Side-chain swaps in a minibinder against FabZ

The target is FabZ from Bacillota, the 3-hydroxyacyl-[acyl-carrier-protein] dehydratase of bacterial fatty acid synthesis. The binder is a 64-residue miniprotein that meets it with two helices.

Target sequence: MVVLNSDQIRALLPHRYPFLLLDRIIKLDPGKSATGIKNVTVNEPFFQGHFPTKSIMPGVLIVEALAQLTAVVYCTEFLGDKLDLKSIEEANIAEKVGYIAAIKNVKFKKIVVPGDQLVLIAHKIDSFGNLSNVNVSAFVNNELVVEGKLTVSQQG

Starting binder: GDDDDDEEDEEIQELQEEQAEQFKEYLKAYMKKNPSPSSLVRIQAQRIIKRAELLMEDYEEQQQ

Predicted starting complex, target first:
């Protein structure tokens, strides 16, 4: 079931504590789509300063997790089926991470709280030059919590 | 969905808009208190601030 574990994700992406928000990749079609997992816990550092009396995961961080999943989709394109930790480390892929140029039509459907497991989904729609559009969504207990579109800019 | 889902969706959108602005301010304060050598953490925080700005722009565009 686990396609990429946390060590492989850390080798693939430049993100680090406290802003690395992906625990596992459970489905992956390199360059096309991915499904990831984020377990939301009471120990997240961002709960300290965000509504002191009510622990709600900020929507912007759910979007950030989806952006990191989108980066997995793109970065693994360069690896194809060479997804073992050593191959990822040797490829030096973290330098190829692009940036989010636009966020469109994001709709938050449910709040996310400690104890929830986010199932994150990213699917590339199309590309125009160095820009790509990606549909993203997240679920808790098979219920939609967020959906939207990201536009990613890659530098060759 | 039905009428109740529509009202709940709007309340959640407004909450997340308020949270995006508040979280942006949280990250700015975080970067001031953590000038440590981890420039990567500062870059990540700045990236998330940009996410918040884009999300707030998207929300405003959806209202038009």
């Amino acid at each position: 079931m686990v396609v990429l574990n946390s060590d492989q994700i850390r080798a693939l992406l430049p993100h680090r504590y406290p802003f690395l928000l992906l625990d596992r990749i459970i489905k992956l079609d390199p360059g096309k789509s991915a499904t990831g997992i984020k377990n939301v816990t009471v120990n997240e550092p961002f709960f300290q300063g965000h509504f002191p009396t009510k622990s709600i995961m900020p929507g912007v961080l759910i979007v950030e997790a989806l952006a990191q999943l989108t980066a997995v989709v793109y970065c693994t394109e360069f690896l194809g089926d060479k997804l073992d930790l050593k191959s990822i480390e040797e490829a030096n892929i973290a330098e190829k991470v692009g940036y989010i140029a636009a966020i469109k039509n994001v709709k938050f459907k449910k709040i996310v709280v400690p104890g929830d497991q986010l199932v994150l989904i990213a699917h590339k729609i199309d590309s125009f030059g160095n820009l790509s559009n990606v549909n993203v969504s997240a679920f808790v207990n098979n219920e939609l919590v967020v959906e939207g579109k990201l536009t990613v800019s890659q530098q060759g | 969905g039905d009428d109740d889902d529509d009202e709940e969706d709007e309340e959640i959108q407004e909450l997340q808009e308020e949270q995006a602005e508040q979280f942006k301010e949280y990250l700015k304060a975080y970067m001031k208190k953590n000038p440590s050598p981890s420039s990567l953490v500062r870059i990540q925080a700045q990236r998330i601030i940009k996410r918040a700005e884009l999300l707030m722009e998207d929300y405003e565009e959806q209202q038009q």

The site on the target includes the loop from P14 to F19, a nonpolar surface formed by F46, P58, V60 and L61, the acidic E64, and a lysine-rich stretch from G98 to K110. All structures and binding outcomes here are computed, and none is measured. Each step is compared with the current lead, initially the starting binder, and swaps are always in the binder.

The first step swaps Q to F at position 13 and Q to W at position 19, which is expected to weaken binding. Both lie in the first helix. Q13 hydrogen bonds to the backbone of target F108 and touches K107, whereas phenylalanine keeps only a contact with F108. W19 adds target I56 to its neighbors H50 and F51. The lost hydrogen bond may outweigh that gain, though the swaps are not separated. Both are dropped.

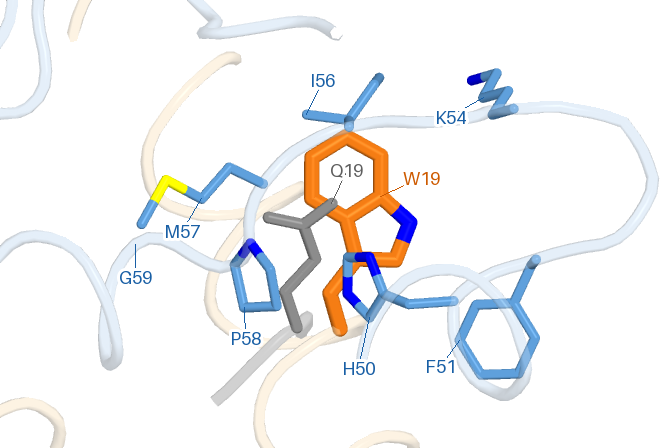
Q to W at position 19 near target H50, F51 and I56, with the old side chain gray, the new one orange and target residues blue. In every panel, a dashed line is a polar contact in that particular model; some don't hold up in repeat predictions, and the text doesn't count them.

With I to D at position 12, predicted affinity slips. I12, in the first helix, rests against target F108, K109 and K110, while aspartate reaches only K109. An acid might seem suited to lysines, but this spot probably favors a nonpolar group against their carbon chains and the aromatic ring. I12 stays.

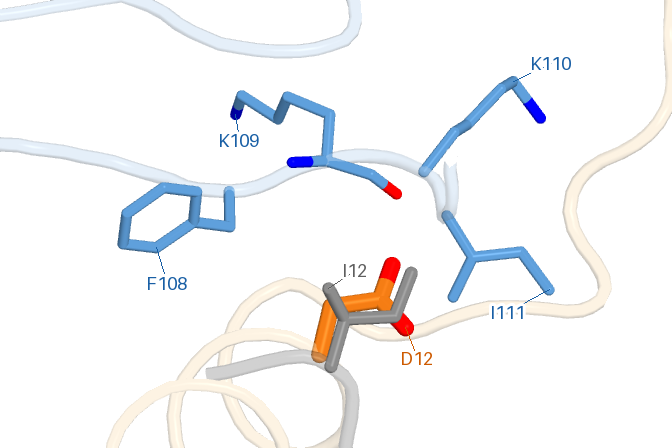
I to D at position 12, with target F108, K109, K110 and I111.

The variant with Q to N at position 13 and Y to W at position 26 engages the target more strongly than the current lead in the model. The shorter N13 keeps the hydrogen bond to the target F108 backbone. Further along the first helix, Y26 touches target F46 and G49, while W26 covers P45, F46 and H50. Binder Q44 also gains a hydrogen bond to the target P14 backbone. The broader ring plausibly helps, but credit belongs to the pair, which becomes the current lead.

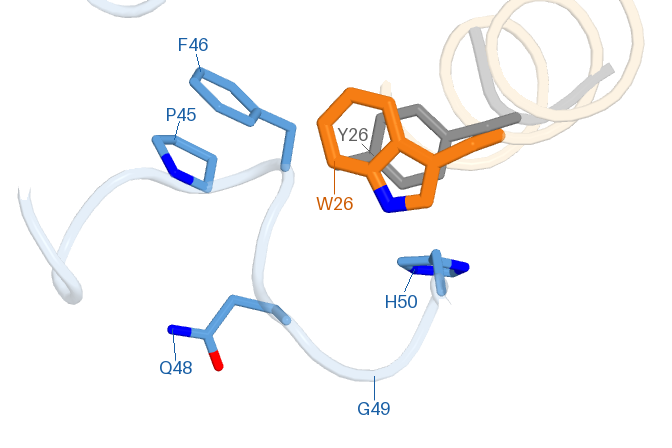
Y to W at position 26, with target P45, F46, Q48, G49 and H50.

Carrying L to Y at position 40 and R to Q at position 47, both in the second helix, the binder is about unchanged in predicted binding. Tyrosine settles against target P14, which leucine only grazes. Glutamine gives up the faint contact of R47 with target V97 and G98. These small changes may cancel or may matter little, and neither is kept.

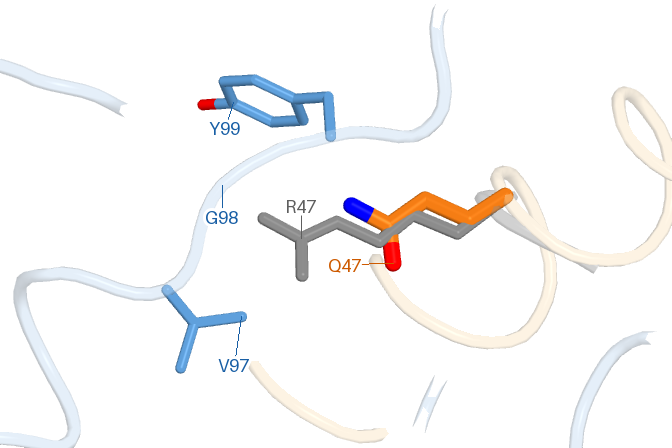
R to Q at position 47, with target V97, G98 and Y99.

The binder bearing Q to I at position 44 is predicted to stick worse than the current lead. From the second helix, Q44 hydrogen bonds to the backbone of target P14 and R16. Isoleucine still touches target H15 and F19 but has no polar group to offer, which likely leaves that backbone without a partner. Q44 stays.

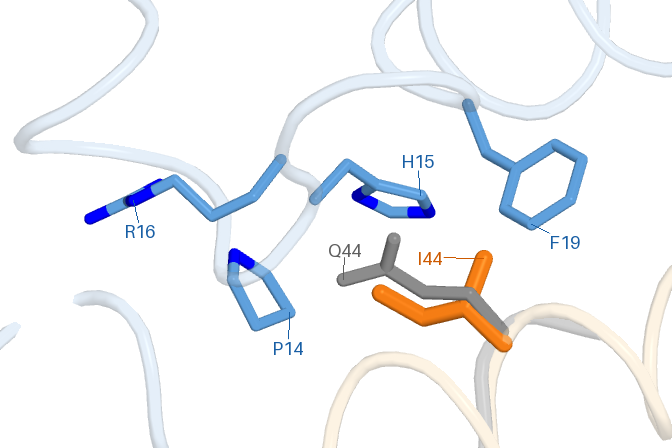
Q to I at position 44, with target P14, H15, R16 and F19.

Swapping F to M at position 23 is expected to improve binding. Both side chains reach from the first helix to target P58, V60 and L61, so their own contacts do not explain the gain. Nearby, binder Q22 picks up target F51, and W26 trades target H50 for F19. Flexible methionine may let the helix seat more comfortably than a rigid ring does. This variant becomes the current lead.

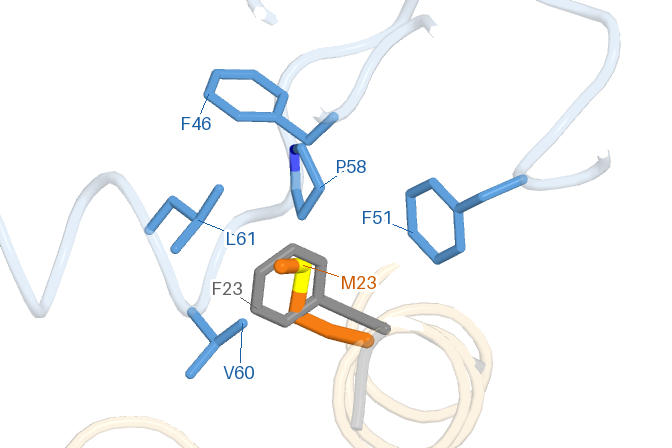
F to M at position 23, with target F46, F51, P58, V60 and L61.

Where M to W is made at position 23, computed affinity falls sharply. Tryptophan keeps the same target neighbors and adds F46, but binder W26 and Y30 both lose target F19. The bulky ring probably displaces the end of the helix, so a local gain costs contact elsewhere. M23 stays.

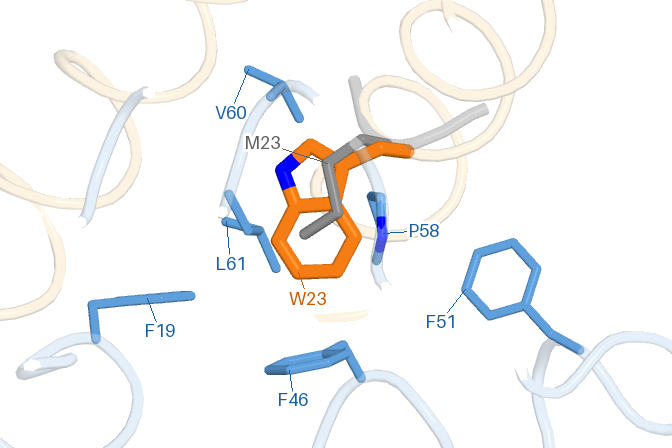
M to W at position 23, with target F19, F46, F51, P58, V60 and L61.

The variant with L to E at position 27 and I to V at position 48 is modelled to engage the target far less strongly than the current lead. L27 in the first helix and I48 in the second both lean on target F19, and I48 also meets L61 and E64. The variant cannot be placed reliably, so its contacts are unknown. A charge beside F19 or a gap left by the smaller valine could each be responsible. Both swaps are dropped.

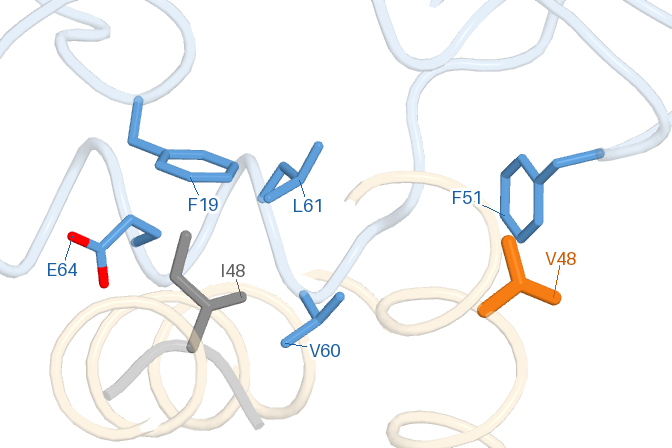
I to V at position 48, with the variant laid onto the earlier design's pose near target F19, F51, V60, L61 and E64.

With Q to N at position 44 and R to K at position 51, the binder is improved in predicted binding. N44 keeps the hydrogen bond to the target R16 backbone and gives up the one to P14. In the middle of the second helix, K51 retains arginine's salt bridge with target E64 and its contact with I100, while adding A67 and I103. The slimmer lysine may fit better among these nonpolar residues, although it is not tried alone. The pair becomes the current lead.

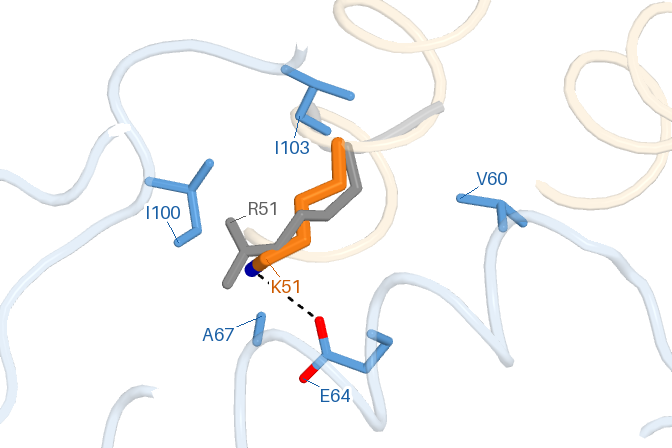
R to K at position 51, with target V60, E64, A67, I100 and I103.

The binder bearing M to A at position 23 and R to S at position 47 is predicted to stick far worse than the current lead. M23 here covers target F46, P58, V60 and L61, whereas alanine only brushes P58 and V60. R47 by now hydrogen bonds to the target G98 backbone, and serine makes no lasting contact. A hollow at position 23 is a plausible cause, but either truncation could contribute. Neither is kept.

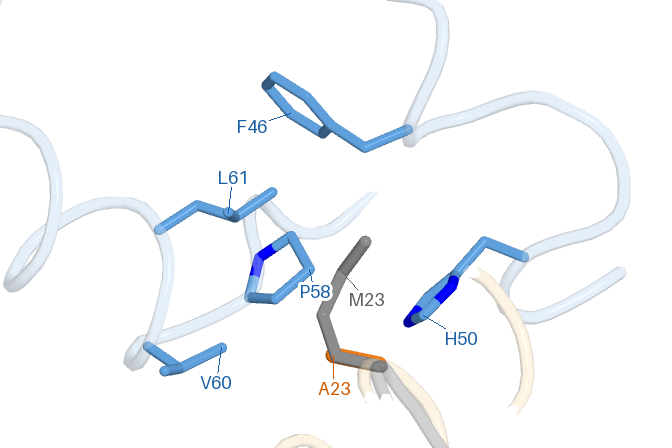
M to A at position 23, with target F46, H50, P58, V60 and L61.

Swapping A to G at position 52 is expected to weaken binding severely. A52 makes only glancing contact with target V60, and the variant has no dependable modelled placement. So small a contact hardly explains the loss. Glycine favors helices much less than alanine does, so it may unsettle the second helix. A52 stays.

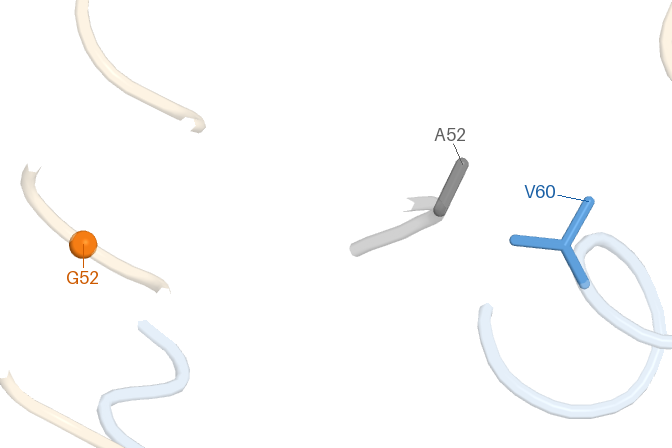
A to G at position 52, with the variant laid onto the earlier design's pose beside target V60.

With D to L at position 5 and D to E at position 9, predicted affinity is roughly preserved. Position 5, in the opening loop, stays clear of the target either way. In the first helix, E9 keeps the salt bridge with target K109 and lies against it, while binder I12 loses touch with that lysine. Either acid seems adequate, and the current lead stands.

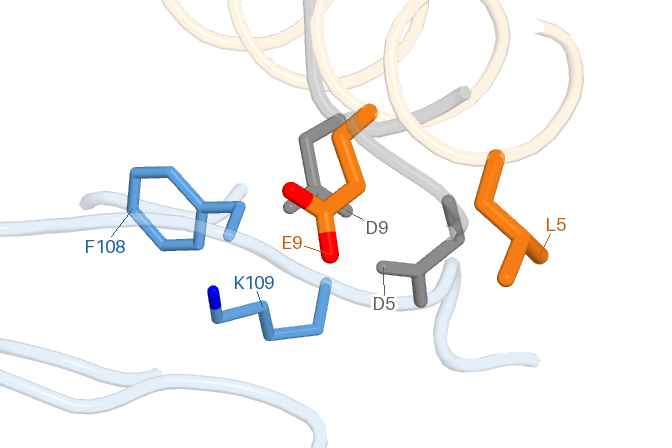
D to E at position 9 and D to L at position 5, with target F108 and K109.

The variant with D to G at position 3 and E to K at position 8 engages the target about as strongly as the current lead in the model. Neither the loop position 3 nor the helical position 8 holds a contact before or after, which probably explains why even a charge reversal is tolerated. The swaps are not kept.

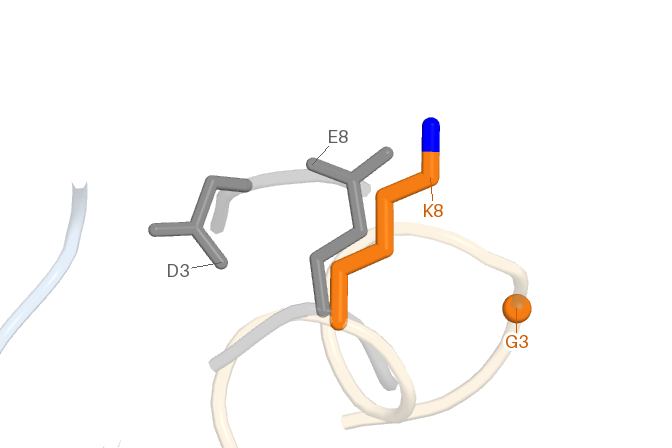
D to G at position 3 and E to K at position 8, with the old binder laid onto the new pose and no target residue near enough to draw.

Carrying G to S at position 1 and D to G at position 3, the binder is essentially unchanged in computed binding. Old and new residues alike sit in the opening loop without a persistent target partner. The current lead stands.

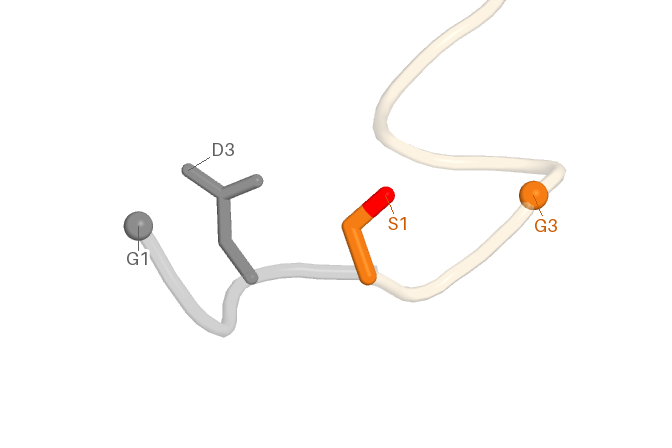
G to S at position 1 and D to G at position 3, with the old binder laid onto the new pose and no target residue near enough to draw.

The binder bearing L to E at position 40 and D to F at position 58 is predicted to stick worse than the current lead. E40 loses leucine's light contact with target P14 and R16. Late in the second helix, D58 hydrogen bonds to the backbone of target N105 and V106, while phenylalanine merely lies against K104, N105 and V106. Binder Q62 loses its own bond to the V106 backbone too. Breaking this polar network is the likelier cause, though it is not isolated. Both swaps are dropped.

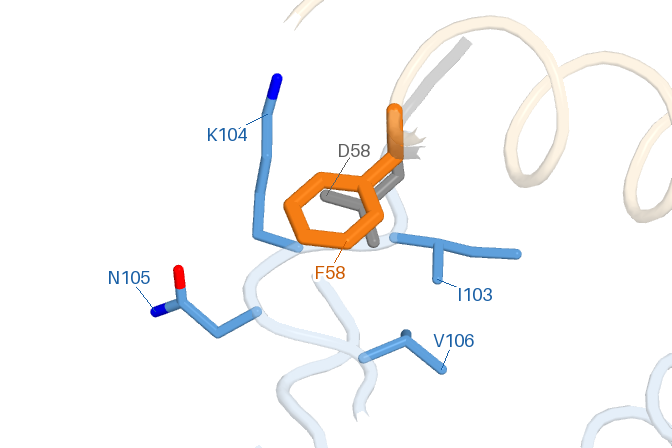
D to F at position 58, with target I103, K104, N105 and V106.

Swapping N to Q at position 13 and W to Y at position 26 is expected to weaken binding. Q13 keeps the hydrogen bond to target F108 but loses K107. Y26 bonds to the target P45 backbone, yet gives up tryptophan's spread over F19, P45, F46 and F51. This reversal supports the earlier pair without separating its members, and N13 and W26 stay.

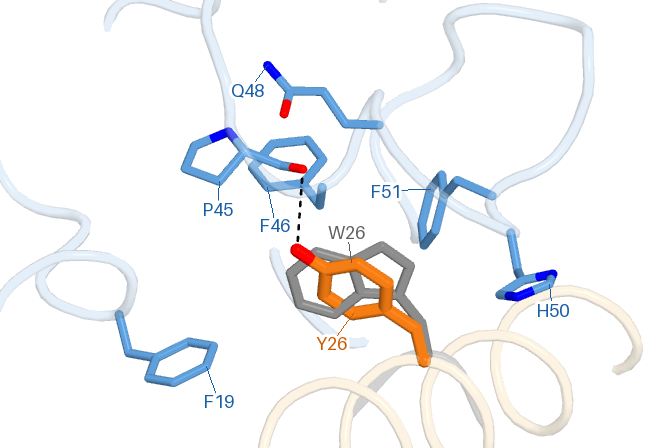
W to Y at position 26, with target F19, P45, F46, Q48, H50 and F51.

The best design overall carries Q to N at position 13, F to M at position 23, Y to W at position 26, Q to N at position 44 and R to K at position 51. It is predicted to bind far better than the start, with a confidently modelled interface.

Final binder: GDDDDDEEDEEINELQEEQAEQMKEWLKAYMKKNPSPSSLVRINAQRIIKKAELLMEDYEEQQQ

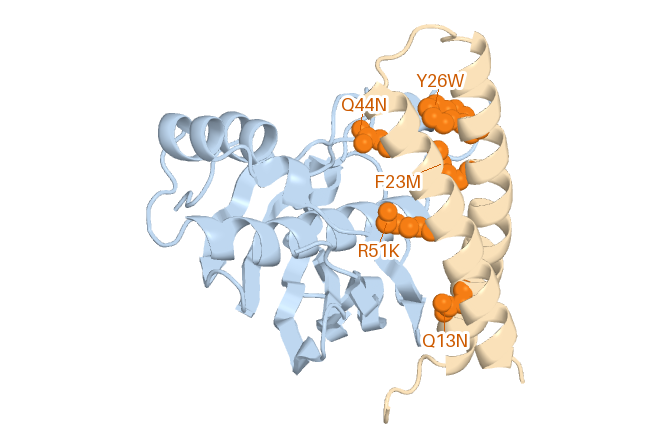
The whole final complex, with the target pale blue, the binder pale orange and side chains that differ from the start as orange spheres.

Against this target, the predictions favor a closely fitted nonpolar center. Binder position 23 does best with methionine against target P58, V60 and L61, while W26, L27, Y30 and I48 gather around target F19. Lysine at position 51 pairs with target E64 while lying along I100 and I103, and position 12 prefers isoleucine to aspartate beside target F108.

Around that center, the predictions favor polar side chains that meet the target's backbone: binder N13 to F108, N44 to R16, R47 to G98, and D58 and Q62 to the N105 and V106 stretch. Either acid at position 9 serves target K109, and the swaps tried in the opening loop matter little. They disfavor tryptophan at position 23, glycine at position 52 and isoleucine at position 44. With the caveat that these come from paired swaps, they also disfavor aromatic rings at positions 13 and 58, alanine at position 23, and glutamate at position 27 with valine at position 48.